The starting design is a 117-residue nanobody set against a Bacillota phosphonate metabolism protein of the transferase hexapeptide repeat family. All structures and outcomes described here are computed predictions, unverified by experiment.

Target sequence: MKLTKEVTIGQDVVLKQTVFSIYNKVGAHSVIENSSFGKYSYCEPYGMIQNTIIHSFVDIARNVRIGATQHPLHRPTTHHITYRRRMYDVANSDDEEFFAQRRGRITEIGHDVWIGHGAIIEAGIQIGNGAVVGSGAVVTHDVPPYAIVAGVPAKILRFRFDREQIAQLLRIAWWDWDDAVFRSRIDDFSLDIDSFIRKYRKG

Starting nanobody: QLQLVESGGGLVQAGGSLRLSCTASGSTNLMGWFRQGPGKEREFVASINVFFGLTYYVDSVKGRFTISRDNAKNTLYLQMNSLKSEDTAVYYCAAIPQISYSGGFHWGKGTRVTVSS

This is the structural model for those sequences.
């Protein structure tokens, strides 16, 4: 398979109100709503993603759930009948304020994030640039840049790099390089991290 | 603390037009307009997702109202055309801050729109 500047969409994908960049792939049987993909970002099959900004160079494995919607815990019932009122013929209109609030609770997946197979990321979570979400993790709180999290609920296991290296990578912000520059530097992404930082650090 | 300042309300004849504005003091994920008519509960009118630019409207205003945003001025607009008497209400600007613990709406003080027959 060769990706292009046009999004590649697998079999039986449902897309609603989703914006793409270059070199994007949506795996088969995925459902994506009210979301965006930065350049070089993709998801493998059976994803369910909603109300999510996915930045650039994001790897999303199979069976990942992002932006898992919540039911109203403070109402006398948690049942969606209180906001999907037309579905049950209890009103002529749905609870539009509820849906507006849901759409506004944006989940954000930073640049260079890897989300492992079967992970769940709750709505409104920010996953920092360079973070890793382990397979099967349930993420209920924000994840700092370059942190590796795993488990249910997910906890920080460690960081990919030390504090100074992370700071330098965030300043370099290589994911913001225009495409021609990024491509010309592709071999440098095989360098050890200190050699890469030494070559590209600013100031 | 996110601040929302509305303007543009007033008296207009049925069939007329009016443009509401709302300036936000900080970054938001979503901005929108709600209204409360005499003796009624507050109801959703329209919203725009700030990042995606996607718009949503209640059925009663589709085709007549247009929501838009000027990102540089951090200002939300509601262009109201073909106004009807049932559009008479106090119009509230609302927003969900980009960084929000609760995920709930923050509200402006409102601007009154009166549509005369």

Both chains are numbered sequentially, without antibody conventions. The binder's Phe34, Phe44, Ile96, Phe105 and Leu30 lie along a target helix that includes Glu96 to Gly104. There, binder Arg42 forms a salt bridge with target Glu97, and binder Ser47 hydrogen-bonds to target Arg103. The binder's Phe51 and Phe52 rest on nearby target strands. Every substitution below is made in the binder.

Round 1 combines Asn29Glu, Phe52Met and Gly103Asn. Asn29 hydrogen-bonds to the backbone of target Gly104 and touches target Ile106, Phe52 covers target Asn34, Ser35, Ser36 and Ile53, and the Gly103 backbone bonds to target Gln101. Predicted affinity after these substitutions is reduced. The variant has no reliable placement, and the loss cannot be assigned to any one change.

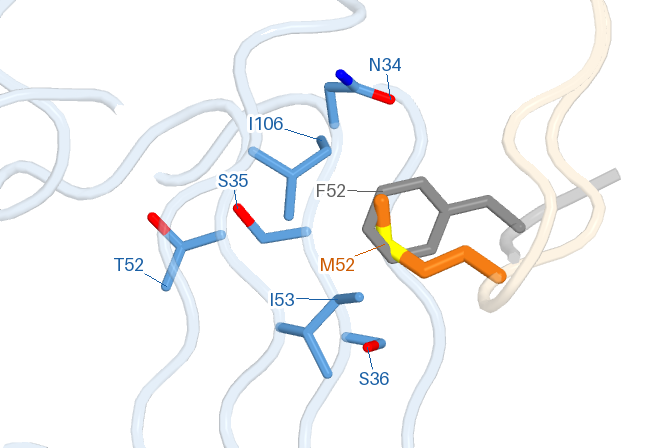
Phe52Met is shown near target Asn34, Ser35, Ser36 and Ile53, with the old side chain gray, the new one orange and target residues blue. Each close-up shows one of several predicted models, with close polar atoms joined by dashes; a bond that most other predictions lack is treated as absent in the text.

Round 2 makes Phe51Leu, Phe52Leu and Ser102Phe in the starting design. Both phenylalanines touch target Ile53, while Ser102 has no steady partner. The set is expected to lower affinity. Its contacts are uncertain, though leucines may cover the strands less fully than rings do.

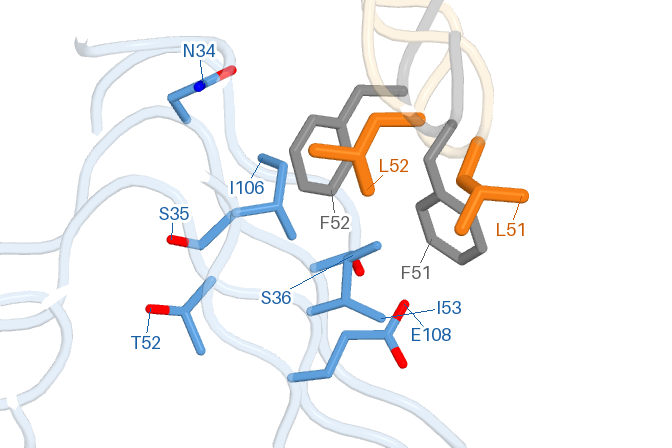
Phe52Leu and Phe51Leu are shown near target Asn34, Ser36, Ile53 and Ile106.

Round 3 pairs Phe51Trp, beside target Ile53, with Phe105Tyr, where the original ring lies against target Glu97, Ala100 and Gln101. According to the model, the pair decreases binding. No dependable pose emerges, but either larger ring could crowd its site. The starting design remains the running best.

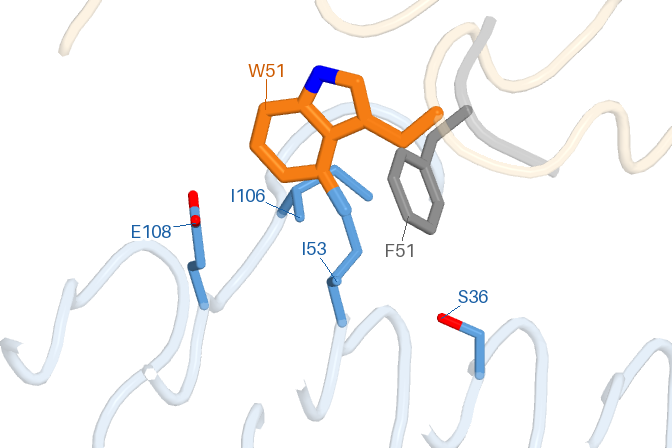
Phe51Trp is shown with target Ser36, Ile53, Ile106 and Glu108.

Round 4 makes Gln98Arg, replacing a residue that only grazes target Gln126. Predicted affinity is greatly improved. Arg98 forms a salt bridge with Glu108 on a target strand, and binder Phe52 gains contact with target Ile106. The long, positive side chain probably helps by pairing with a carboxylate that glutamine left unused. This variant becomes the running best.

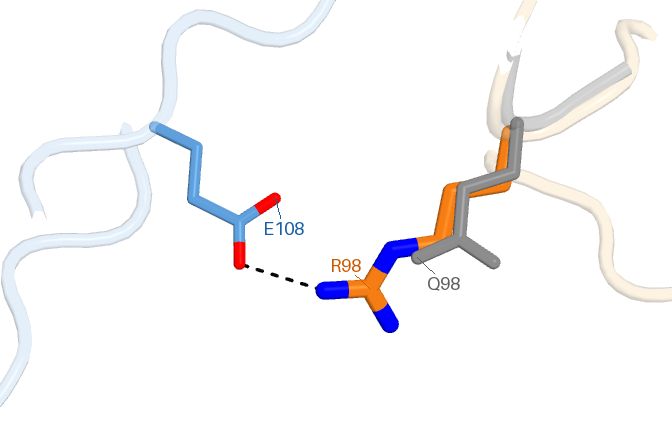
Gln98Arg is shown with target Glu108.

Round 5 combines Asn29Tyr and Tyr56Gln. Asn29 bonds to the target backbone at Gly104, while Tyr56 hydrogen-bonds to target Gln17 and lies against both it and target Arg103. The pair is expected to lower affinity sharply. The model cannot place this variant reliably, and either original hydrogen bond may have been lost.

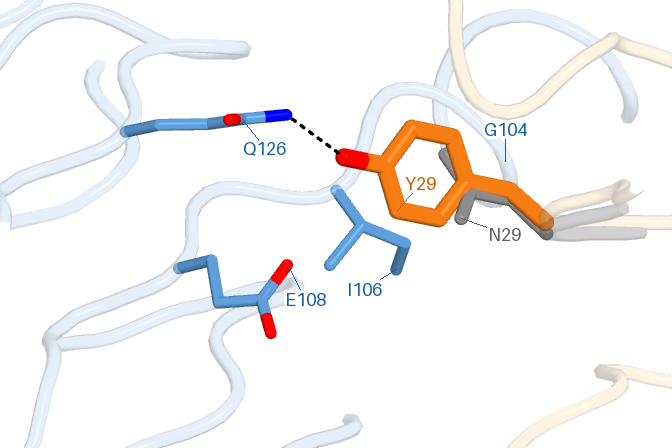
Asn29Tyr is shown with target Gly104, Ile106, Glu108 and Gln126.

Round 6 makes Phe51Met and Phe52Tyr. Phe51 touches target Ile53, and Phe52 now spans target Asn34 to Ser36, Thr52, Ile53 and Ile106. In the model, the pair greatly decreases binding. Met51 still touches target Ile53, but Tyr52 contacts only target Asn34, with hydrogen bonds to its backbone and side chain. Those bonds may not repay the lost coverage of the strands.

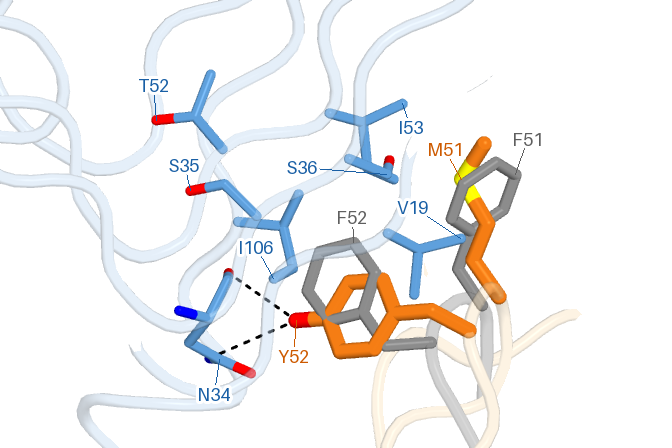
Phe52Tyr and Phe51Met are shown near target Asn34, Ser36, Ile53 and Ile106.

Round 7 changes only the ring beside target Ile53, with Phe51Val. Computed affinity is reduced. Valine keeps that contact, but binder Asn49 loses a hydrogen bond to the backbone of target Arg103, and binder Phe52 leaves target Ile106. This suggests that Phe51 also helps position its own loop.

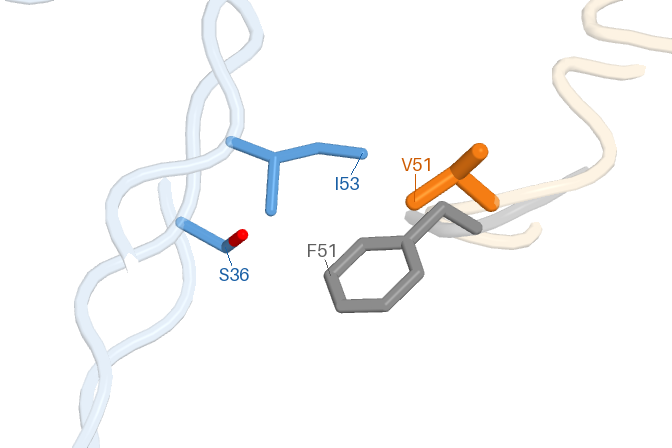
Phe51Val is shown with target Ser36 and Ile53.

Round 8 makes Tyr56Leu, replacing the ring that meets target Gln17 and Arg103. This is expected to lower affinity greatly, and the new contacts cannot be established. Leucine, like the glutamine in round 5, lacks tyrosine's flat face and far-reaching hydroxyl, either of which may matter.

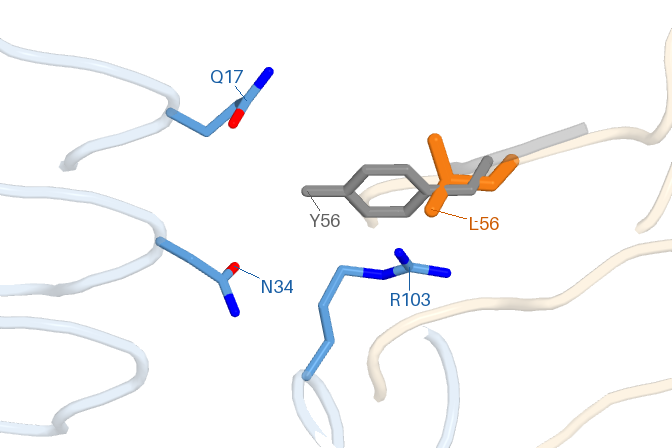
Tyr56Leu is shown with target Gln17, Asn34 and Arg103.

Round 9 makes Arg98Glu at the position paired with target Glu108. According to the model, binding decreases sharply. Although no trustworthy pose results, the likely cause is that an attraction between opposite charges becomes a repulsion between carboxylates.

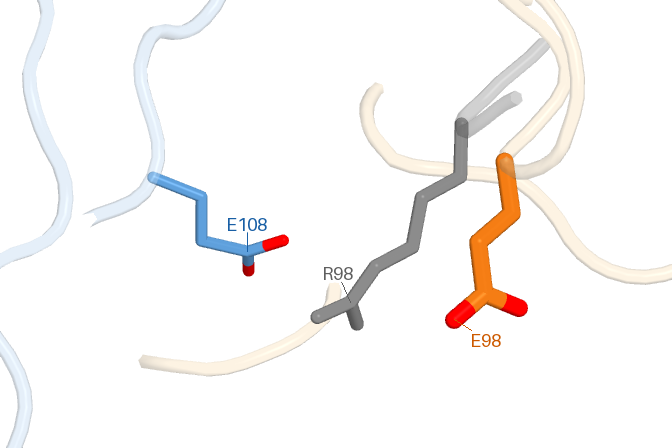
Arg98Glu is shown with target Glu108.

Round 10 combines Asn29Ser, Phe51Leu and Phe105Leu. On the target, Asn29 meets Gly104 and Ile106, Phe51 meets Ile53, and Phe105 meets the helix around Ala100. Predicted affinity is much reduced, and the binder's placement is uncertain. All three side chains shrink, so lost packing is plausible, but their effects cannot be separated.

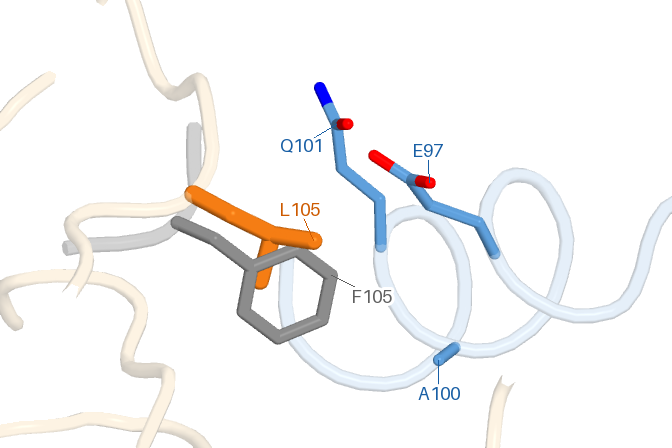
Phe105Leu is shown with target Glu97, Ala100 and Gln101.

Round 11 pairs Phe52Asn with Leu54Asn. Phe52 spreads across the target strands, and Leu54 touches target Gln17 and Asn34. The pair is expected to raise affinity. Both new amides hydrogen-bond to target Asn34. Asn52 also touches target Val19, while Asn54 rests on target Gln17 and bonds to its backbone. Binder Phe51 gains target Ser35 and Ile106. Small amides seem to suit these polar loops while Phe51, absent in round 6, takes over some of the packing. Both substitutions join Arg98 in the running best.

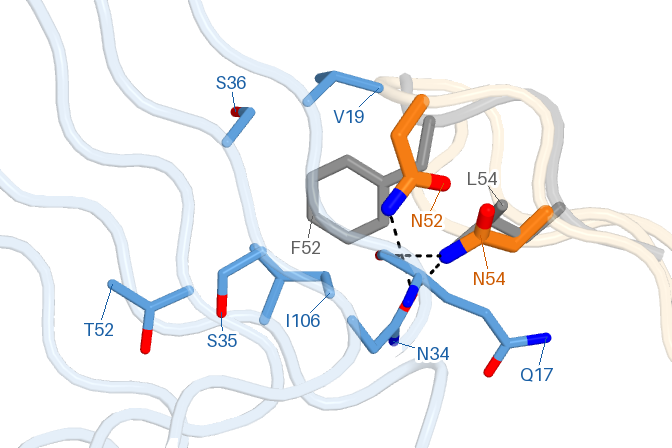
Phe52Asn and Leu54Asn are shown near target Gln17, Val19 and Asn34.

Round 12 makes Phe51Leu and Asn52Asp. Phe51 now covers target Asn34 to Ser36, Ile53 and Ile106, while Asn52 meets target Val19 and Asn34. In the model, the pair greatly decreases binding and leaves no reliable pose. Leucine offers less surface, and aspartate trades a hydrogen-bond donor for a charge that is costly to bury, so either could contribute.

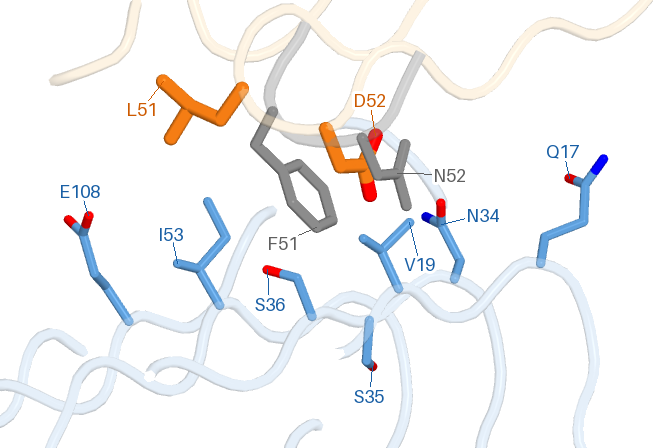
Phe51Leu and Asn52Asp are shown near target Val19, Asn34, Ser36 and Ile53.

Round 13 makes Phe105Tyr alone, on the ring facing target Glu97, Ala100 and Gln101. Predicted affinity is greatly reduced. The new contacts are unresolved, but since tyrosine adds only a hydroxyl, the site probably lacks room or a partner for that group.

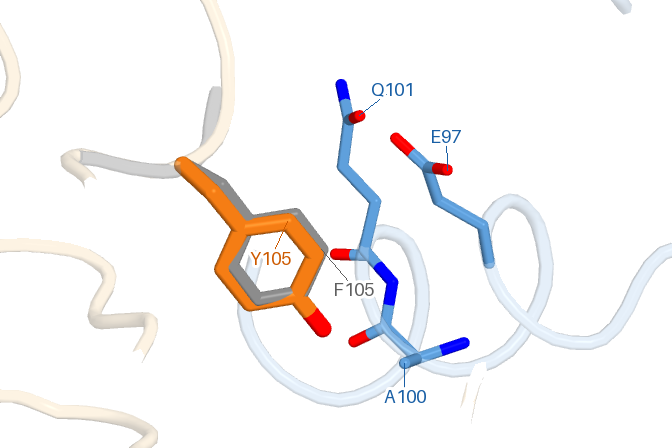
Phe105Tyr is overlaid on the earlier design's pose, with target Glu97, Ala100 and Gln101.

Round 14 combines Ile99Tyr, Tyr101Arg and Gly103Glu. Ile99 and Tyr101 have no steady target partners, and Gly103 only brushes target Gln101 and Arg105. The set is expected to raise affinity. Tyr99 lies against target Gln126, Arg101 forms a salt bridge with target Asp142, and Glu103 makes no lasting contact. Reaching these target loops probably explains the gain, though no substitution is tested alone. All three enter the running best.

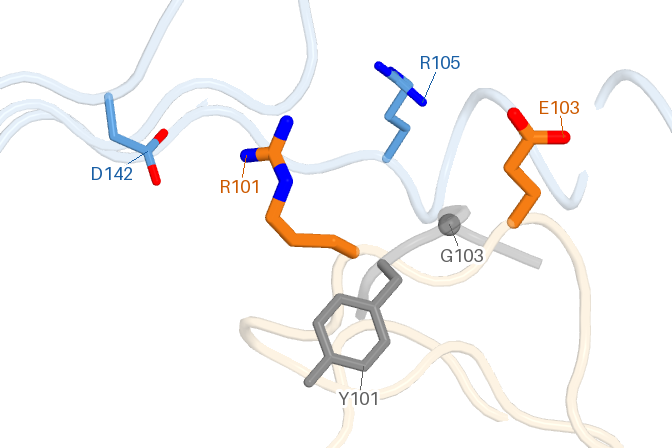
Gly103Glu and Tyr101Arg are shown with target Arg105 and Asp142.

Round 15 pairs Asn49Leu with Gly104Glu. Asn49 bonds to the backbone of target Arg103, and the binder's Gly104 grazes target Gln101. According to the model, binding decreases. Leu49 touches target Arg103 without that bond, and Glu104 remains marginal. Binder Glu103 gains a backbone bond to target Gln101, but binder Ser47 loses its bond to target Arg103, and binder Phe51 and Asn52 lose target Asn34 and Val19, respectively. Disruption of the polar network around target Arg103 may account for the decline.

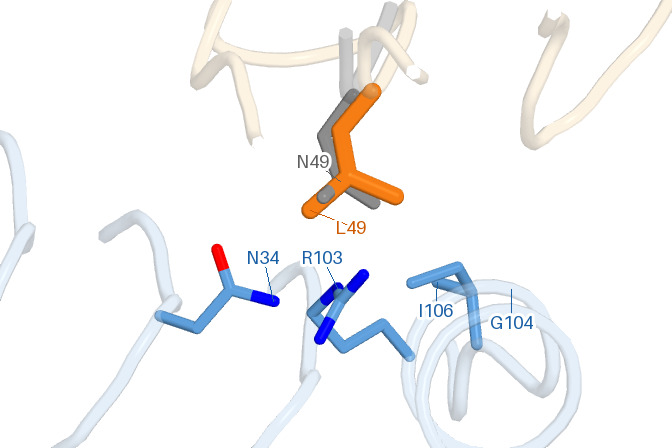
Asn49Leu is shown with target Asn34, Arg103, Gly104 and Ile106.

Round 16 makes Leu30Gln, where leucine rests on target Arg103 and Gly104. Computed affinity is much reduced. Gln30 still touches target Gly104 and bonds to the backbone of target Ala100. Binder Asn49 switches its bond from target Arg103 to target Asn34, and binder Phe105 loses target Glu97. The new hydrogen bonds apparently cannot replace nonpolar packing against the helix.

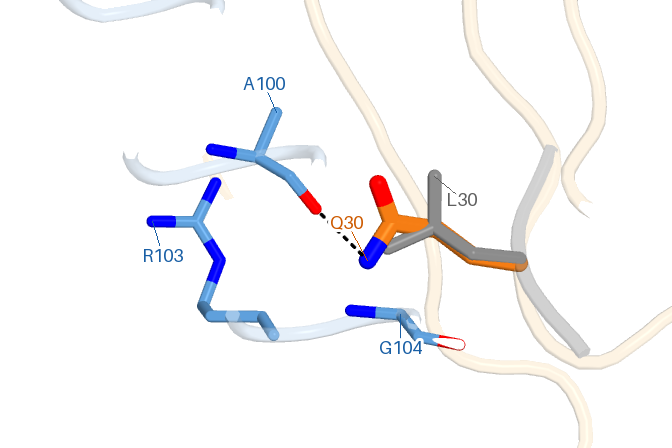
Leu30Gln is shown with target Ala100, Arg103 and Gly104.

The best design overall comes from round 14 and is predicted to bind far better than the start. It carries Phe52Asn, Leu54Asn, Gln98Arg, Ile99Tyr, Tyr101Arg and Gly103Glu.

Final nanobody: QLQLVESGGGLVQAGGSLRLSCTASGSTNLMGWFRQGPGKEREFVASINVFNGNTYYVDSVKGRFTISRDNAKNTLYLQMNSLKSEDTAVYYCAAIPRYSRSEGFHWGKGTRVTVSS

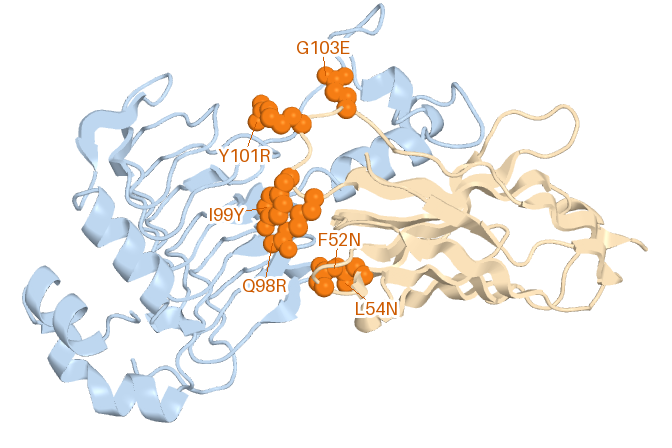
The whole final complex is shown with the target pale blue, the binder pale orange and side chains that differ from the start as orange spheres.

The predictions favor a binder that covers the target helix with well-fitted nonpolar side chains, notably Leu30 and Phe105, where the more polar replacements tried are costly. Binder Ser47 and Asn49 supply hydrogen bonds to target Arg103, and the aromatic Tyr56 lies against it. Binder Asn29, Phe34, Arg42, Phe44 and Ile96 also meet the helix, though none is tested alone.

Over the target strands, the model prefers phenylalanine at binder position 51, with small neutral amides at 52 and 54, as a pair, facing target Asn34 and Gln17. The clearest single predicted gain is arginine at 98, opposite target Glu108. Binder Tyr99 and Arg101, favored as part of a group, extend the interface to target Gln126 and Asp142. The predictions argue against a negative charge at 98, against small aliphatic residues at 51 or 56, and against adding a hydrogen bond at the expense of packing that no neighboring residue takes over.